An arginine on a helix of the target, a barstar (barnase inhibitor) domain-containing protein from Actinomycetes, lies at the centre of this site, with a second arginine, a tryptophan and a hydrophobic patch nearby. The binder is a nanobody, numbered sequentially along its chain. Every structure and binding effect described here is computed, not measured.

Target sequence: MGTFQATGEGALVRGMKWRPVSGAIAEAAREPYLLRERDRDRYEKALNGAGFTVRHVDVSGLWSEREASLAVARALGFPDFYHGGWDGFFDLLVSEFQERPDRIAVCLTGADELAQRDLRLFVRTSWQLQGATETIASEGEGAWQLEFLYWGQDWRSLE

Starting nanobody: QVQLQESGGGLVQPGGSLRLSCAASGSIGSNNIMGWYRQTPGNQRELVATIYGEFLKNYADSLKGRFTISRENAENTVYLQMNSLKPEDTAIYYCKYIQFGSSGHDGDYWGQGTQVTVSS

Predicted starting complex, target first:
């Protein structure tokens, strides 16, 4: 569902266009983008080279949806009066991008630890964040971009 | 609106193996977690294993290595491979299905349970 493409005619002429994460990171084919920590430095450089501003949040210690929404919101520069919760997160999301339009990649570190500890919280969080990606792509008509990458030691070894 | 059909339980000797299956049908959504819990008389149900997609798995610490959860990508069927079974694994094993709702209201569904008995 994260395959929003830039509109063909008018938006491209204005010089701002959506950039697929898979263009910077070949292994990032389908959301959620579950990536190995050992590749993170290389891939963050690739994201920067593709025009993404990279933000970081450590999610290994999160225990609730309130904490998850707040941690991501802090990485996105939400105002101090925001204290968590997905409804409030989406209420503020578009206005924050209107003030500072950008192409942002948020790297969630320790995401494998979160998934191991609380798979329901991880799935709910990643689904809400996919919704944020879609909201920003739609509202910015492809000129704004918000992506979430999930970093862990080895996602398949969680077996 | 989700129905779960468990199978594969039974009687087995210590050291033996069993494979449980759980098929989900009905109003199946694309975003779900499936898993297994077990219960002995007088105790609460305890986690055995859960899976999201094909690769994100979570196990009770004491069972990791002996039990393996899996599912087919296009199927709403989850499996629990139980190896090196011990008498203390004797329990009713329940399939669980968690449907994530678009409005944030999740649906939790349970199967009827299948008995696993490990006895010499």
């Amino acid at each position: 569902m994260g395959t929003f493409q830039a509109t063909g005619e008018g938006a491209l002429v204005r010089g701002m266009k959506w950039r697929p994460v898979s263009g910077a990171i070949a292994e990032a084919a389908r959301e959620p983008y579950l990536l190995r920590e050992r590749d993170r430095d290389r891939y963050e450089k690739a994201l920067n080279g593709a025009g993404f501003t990279v933000r970081h949040v450590d999610v290994s210690g999160l225990w609730s949806e309130r904490e998850a929404s707040l941690a991501v919101a802090r990485a996105l520069g939400f105002p101090d009066f925001y204290h968590g919760g997905w409804d409030g997160f989406f209420d503020l999301l578009v206005s924050e991008f209107q003030e500072r339009p950008d192409r942002i990649a948020v790297c969630l570190t320790g995401a494998d630890e979160l998934a191991q500890r609380d798979l329901r919280l991880f799935v709910r969080t990643s689904w809400q964040l996919q919704g944020a990606t879609e909201t920003i792509a739609s509202e910015g008509e492809g000129a704004w971009q918000l992506e979430f990458l999930y970093w862990g030691q080895d996602w398949r070894s969680l077996e | 609106q989700v129905q779960l059909q468990e199978s594969g339980g039974g009687l087995v000797q210590p050291g033996g193996s069993l494979r449980l299956s759980c098929a989900a049908s009905g109003s199946i959504g694309s975003n779900n977690i499936m898993g297994w819990y077990r219960q002995t008389p007088g105790n609460q149900r305890e986690l055995v294993a859960t899976i999201y997609g094909e690769f994100l798995k979570n196990y009770a610490d004491s069972l990791k290595g002996r039990f393996t959860i899996s599912r087919e990508n296009a199927e709403n069927t989850v499996y629990l491979q139980m190896n090196s079974l011990k008498p203390e694994d004797t329990a009713i094993y329940y399939c669980k299905y968690i449907q994530f709702g678009s409005s944030g209201h999740d649906g939790d569904y349970w199967g009827q349970g299948t008995q696993v008995t490990v006895s010499s």

At the start, the nanobody's CDR3 covers the target's Arg120 and Arg124. CDR1 reaches target Trp127, and CDR2 lies over the patch formed by target Leu34, Leu119, Phe122 and Trp155.

## Step 1: S102I

There is reason to expect that S102I makes binding neither stronger nor weaker. Ser102 in CDR3 only grazes the target's Trp127, and isoleucine makes no lasting contact, so the added hydrophobic surface seems to go unused. Serine stays.

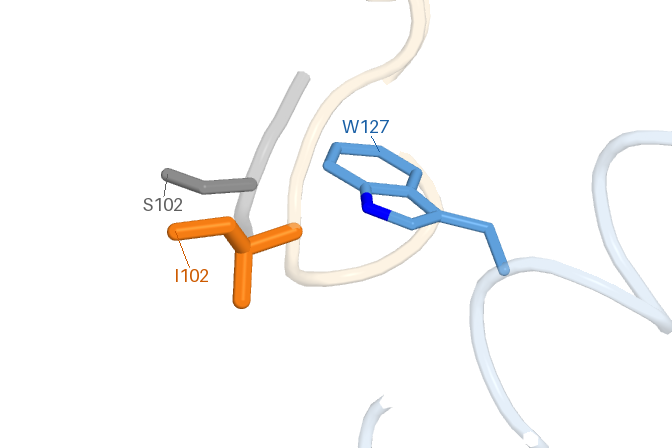
Close-up of S102I with target Trp127, showing the old side chain in gray, the new one in orange and the target in blue. Each close-up shows one of several predicted models, with close polar atoms joined by dashes; the text counts only contacts that most of the models share.

## Step 2: D106W

With D106W, the binder's predicted affinity falls sharply. Asp106 in CDR3 forms salt bridges with the target's Arg120 and Arg124, while the tryptophan variant cannot be placed on the target with confidence. Losing the negative charge, adding a bulky ring, or both could be responsible. Aspartate is retained.

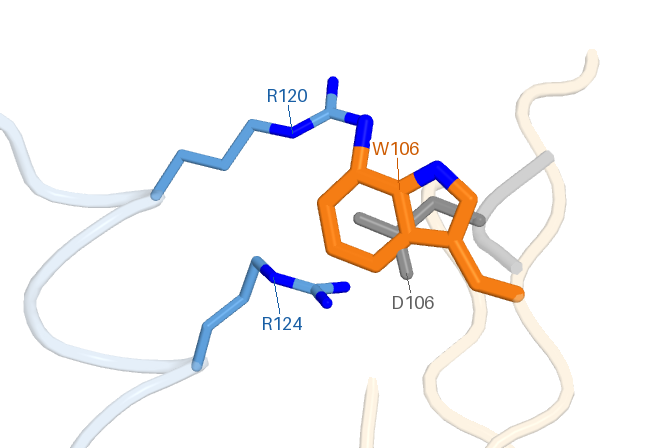
Close-up of D106W with target Arg120 and Arg124.

## Step 3: K57G

For K57G, predicted binding is on a par with the best design so far. Lys57 in CDR2 rests against the target's Glu159, whereas glycine just brushes target Arg156 and Ser157. The binder's Lys64 also comes near the like-charged Arg156. The Lys57 contact appears dispensable, but removing it brings no gain, and the change is not kept.

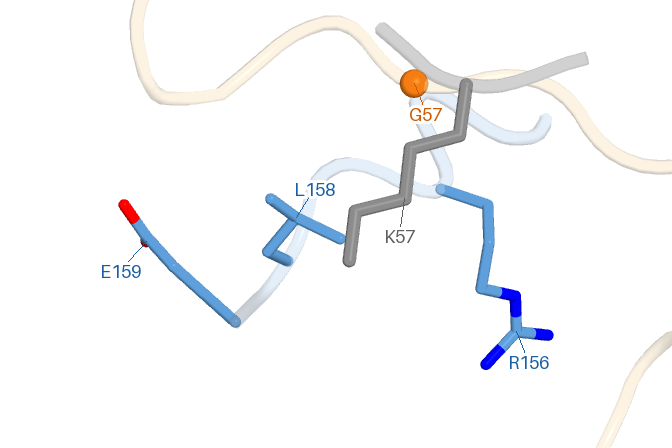
Close-up of K57G with target Arg156, Leu158 and Glu159.

## Step 4: I51A

I51A is expected to leave binding about as strong as before. Isoleucine and alanine at this CDR2 position both make only glancing contact with the target's Leu119, so there is probably little to lose by shortening the side chain. The binder's Asn58 now packs against target Gln116, with no evident benefit. Ile51 remains.

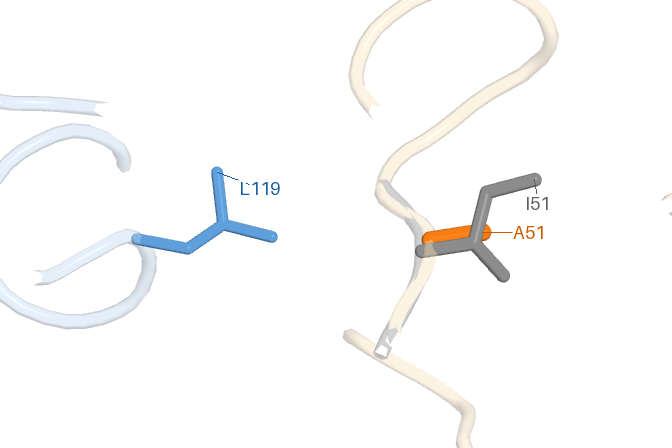
Close-up of I51A with target Leu119.

## Step 5: F55G

When F55G modifies the binder, its computed affinity falls. Phe55 in CDR2 lies against the target's Arg156, and glycine leaves only a faint touch on target Ser157. The likely cost is the ring's packing against this target loop, though glycine may also loosen CDR2. Phenylalanine stays.

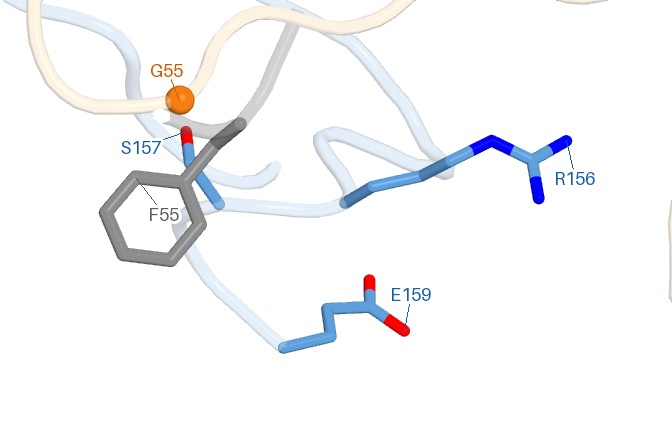
Close-up of F55G with target Arg156, Ser157 and Glu159.

## Step 6: I98E

The I98E variant shows a loss in predicted binding relative to the best design so far. Ile98 in CDR3 packs against the target's Arg120. Glutamate keeps that contact and adds a salt bridge, and the binder's Tyr37 gains a hydrogen bond to the same arginine.

The rest of CDR3 is disturbed, however. Phe100 leaves target Trp127, Asp106 loses its salt bridge to target Arg124, and the backbone hydrogen bond of Gly101 moves from Arg124 to Trp127. These shifts plausibly outweigh the new ion pair, and the change is dropped.

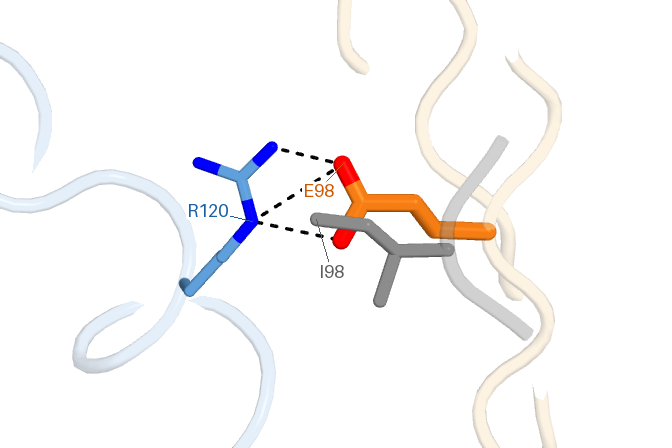
Close-up of I98E with target Arg120.

## Step 7: N31V

There is reason to expect that N31V strengthens binding. Both asparagine and valine at this CDR1 position pack against the target's Trp127, but a small nonpolar side chain probably suits the indole ring better than an amide, which gives up water to sit there. Elsewhere, the binder's Asn58 moves its hydrogen bond from the backbone of target Gln116 to that of Ala115. This variant becomes the best design so far.

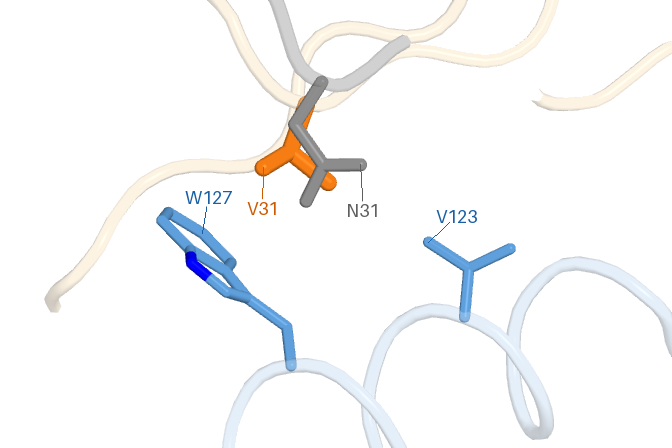
Close-up of N31V with target Val123 and Trp127.

## Step 8: S103P

With S103P, modelled affinity holds steady. Ser103 in CDR3 has no stable contact, while proline skims the target's Glu65, Trp86, Asp87, Arg124 and Gln128. The binder's Ile33 also picks up packing on target Arg120, and its Leu56 on target Leu34. These additions seem too light to matter, and serine is kept.

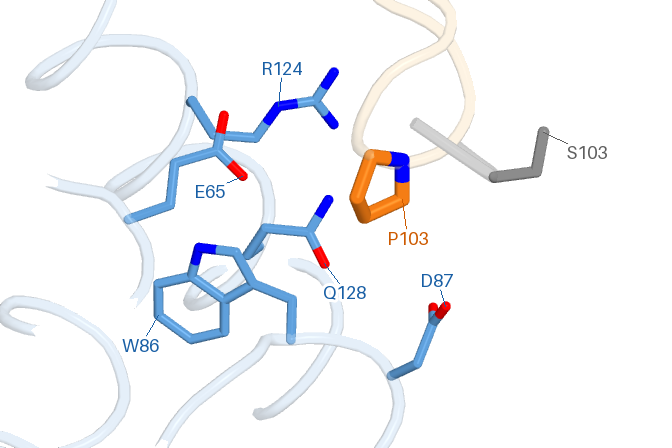
Close-up of S103P with target Glu65, Trp86, Asp87, Arg124 and Gln128, the old binder laid onto the new pose.

## Step 9: Y52H

Predicted binding for Y52H matches the best design so far. Histidine packs against the target's Leu119 and Val123 just as Tyr52 does, which suggests that either flat ring can serve at this CDR2 position. The binder also gains contacts from Ile33 to Arg120, from Leu56 to Leu34 and from Asn58 to the Gln116 backbone, without a net benefit. Tyrosine stays.

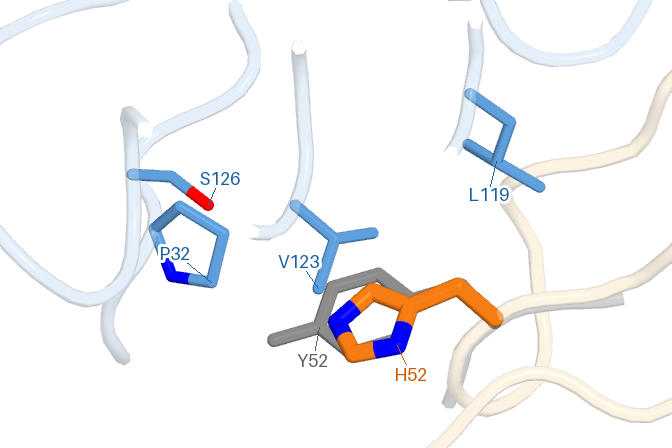
Close-up of Y52H with target Pro32, Leu119, Val123 and Ser126.

## Step 10: L56M

L56M is expected to make binding weaker. Leu56 in CDR2 sits on the target's Leu119, Phe122 and Trp155, and methionine keeps all of these while also reaching target Leu34. The contacts do not explain the loss, although a more flexible chain may cost more to hold in place. The change is set aside.

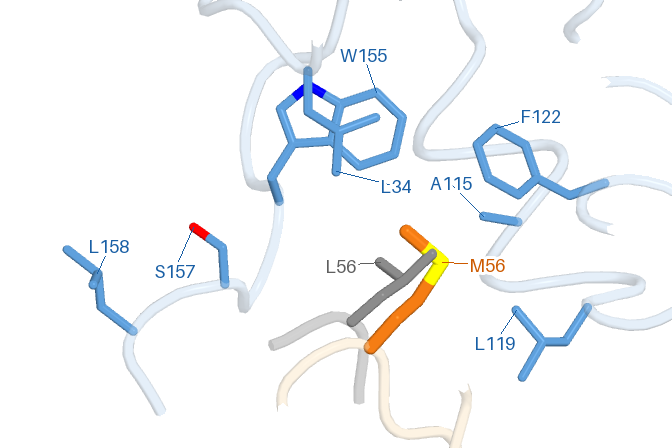
Close-up of L56M with target Leu34, Leu119, Phe122 and Trp155.

## Step 11: L56Y

Under L56Y, the binder's computed affinity stays about level. Tyrosine keeps leucine's contacts with the target's Leu119 and Trp155, gives up Phe122, and reaches Ala115 and Ser157. The binder's Asn58 loses its hydrogen bond to the Ala115 backbone. The ring seems to trade one set of contacts for another of similar worth, so leucine remains.

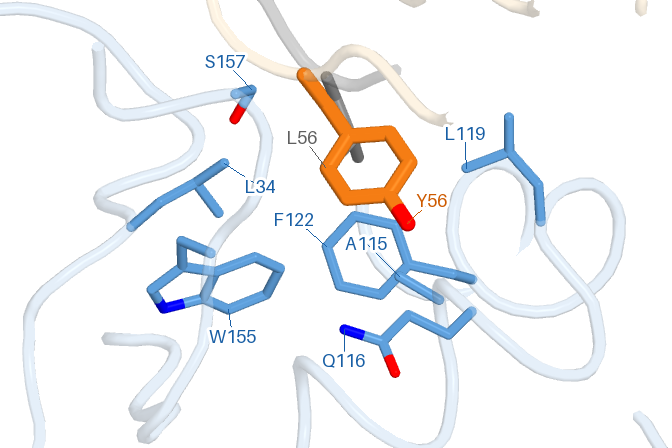
Close-up of L56Y with target Ala115, Leu119, Phe122, Trp155 and Ser157.

## Step 12: L56I

For L56I, the predicted result is a gain over the best design so far. Isoleucine keeps the target's Phe122 and Trp155 and exchanges Leu119 for Leu34. Around it, the binder's Tyr52 gains packing on Phe122, Phe55 settles against target Glu159, and Asn58 hydrogen-bonds to the Gln116 backbone again.

Methionine also reaches Leu34 and fares worse, so that contact alone is an unlikely explanation. The compact, beta-branched shape of isoleucine may instead seat the whole of CDR2 better. L56I is carried forward alongside N31V.

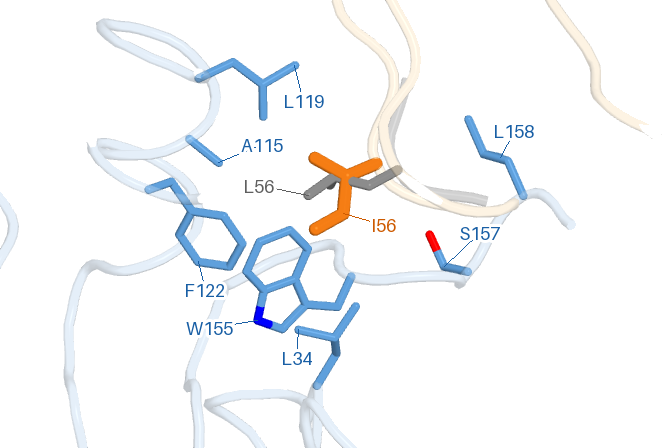
Close-up of L56I with target Leu34, Leu119, Phe122 and Trp155.

## Step 13: F100D

There is reason to expect that F100D makes binding much weaker. Phe100 in CDR3 spans the target's Arg120, Val123, Arg124 and Trp127, and with aspartate no reliable binding arrangement emerges. An acid might seem a natural partner for the arginines, but this spot probably needs a broad nonpolar face against their side chains and the neighbouring valine and tryptophan. Phenylalanine is retained.

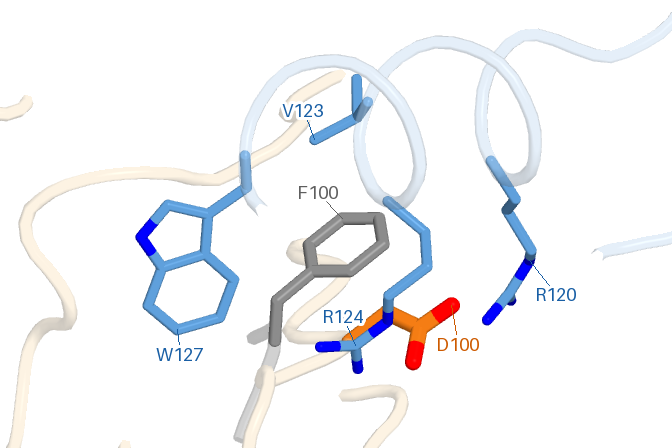
Close-up of F100D with target Arg120, Val123, Arg124 and Trp127, the variant laid onto the earlier design's pose.

## Step 14: V31F

Once V31F is introduced, predicted affinity drops steeply. Val31 packs against the target's Trp127, and phenylalanine extends this to Val123, Ser126 and Gln130. Meanwhile, the binder's Phe100 loses Trp127 and its Phe55 loses target Glu159. The larger ring probably crowds Phe100 and shifts the binder, so the benefit of a nonpolar residue here seems to depend on its being small. Valine stays.

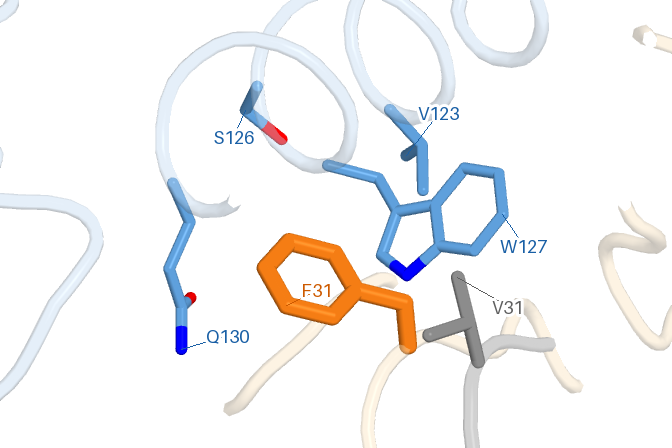
Close-up of V31F with target Val123, Ser126, Trp127 and Gln130.

## Step 15: S102Q

The S102Q variant is modelled to bind about as well as the best design so far. Glutamine packs against the target's Trp127, which serine only brushes, while the binder's Phe55 loses contact with target Glu159. As with isoleucine earlier, this CDR3 position seems to have little influence, and the change is not adopted.

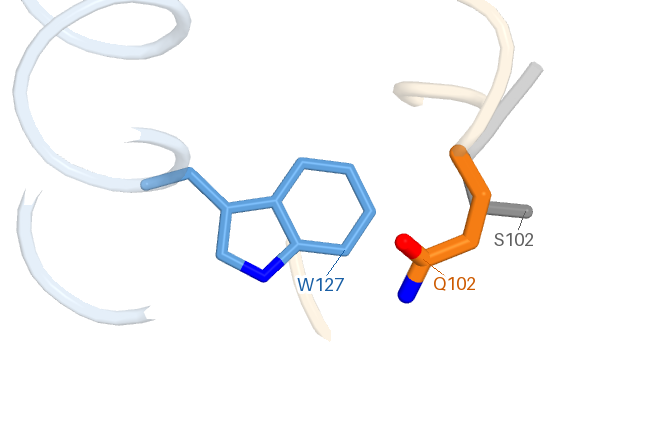
Close-up of S102Q with target Trp127.

## Step 16: F55Y

F55Y is expected to make binding neither stronger nor weaker. Tyrosine rests against the target's Glu159 as phenylalanine does. Given the loss with glycine, the ring appears to be the useful part, and the hydroxyl adds nothing evident. Phe55 remains.

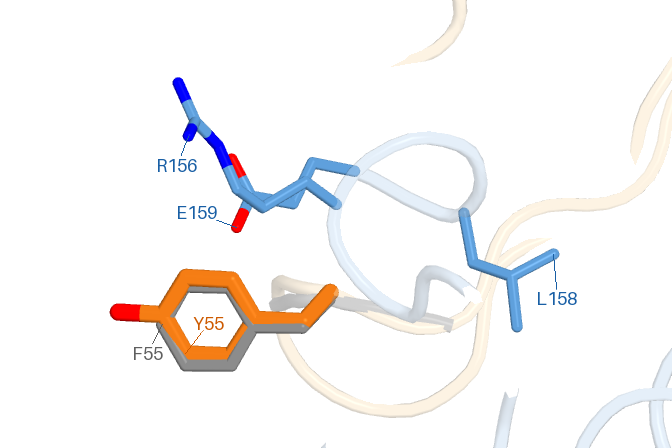
Close-up of F55Y with target Arg156, Leu158 and Glu159.

## The final design

The best design overall carries N31V and L56I. It is predicted to bind far better than the starting nanobody, and its interface is modelled with confidence.

Final sequence: QVQLQESGGGLVQPGGSLRLSCAASGSIGSVNIMGWYRQTPGNQRELVATIYGEFIKNYADSLKGRFTISRENAENTVYLQMNSLKPEDTAIYYCKYIQFGSSGHDGDYWGQGTQVTVSS

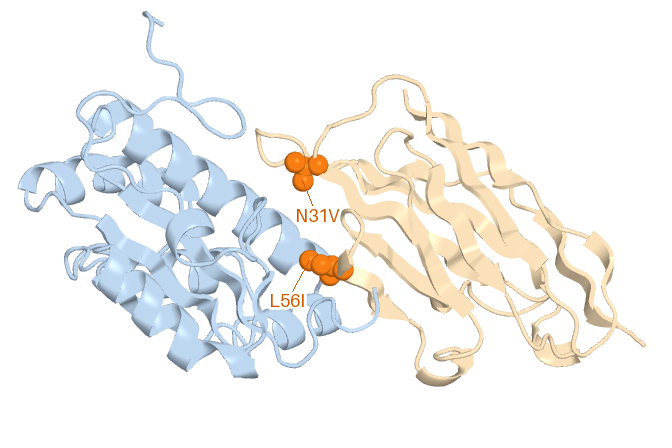
The whole final complex, with the target in pale blue, the binder in pale orange and the side chains changed by N31V and L56I as orange spheres.

## What this target wants

On the target's helix, the predictions favor an aromatic ring at binder position 100 across Arg120, Val123, Arg124 and Trp127, with a small nonpolar residue at 31 against Trp127 and isoleucine at 98 against Arg120. In the final model, the binder's Asp106 pairs with Arg124 and its Asp108 with Arg120, although position 108 is untested.

In CDR2, they favor isoleucine at 56 against the target's Leu34, Phe122 and Trp155, with rings at 52 and 55. Binder positions 51, 57, 102 and 103 tolerate the changes tried, without gain.

The changes to avoid, by these predictions, are an acid at 98 or 100, a bulky ring at 31 or 106, glycine at 55 and methionine at 56. An extra contact or salt bridge is no guarantee of a gain, particularly if it comes at the expense of Phe100's hold on the target's Trp127.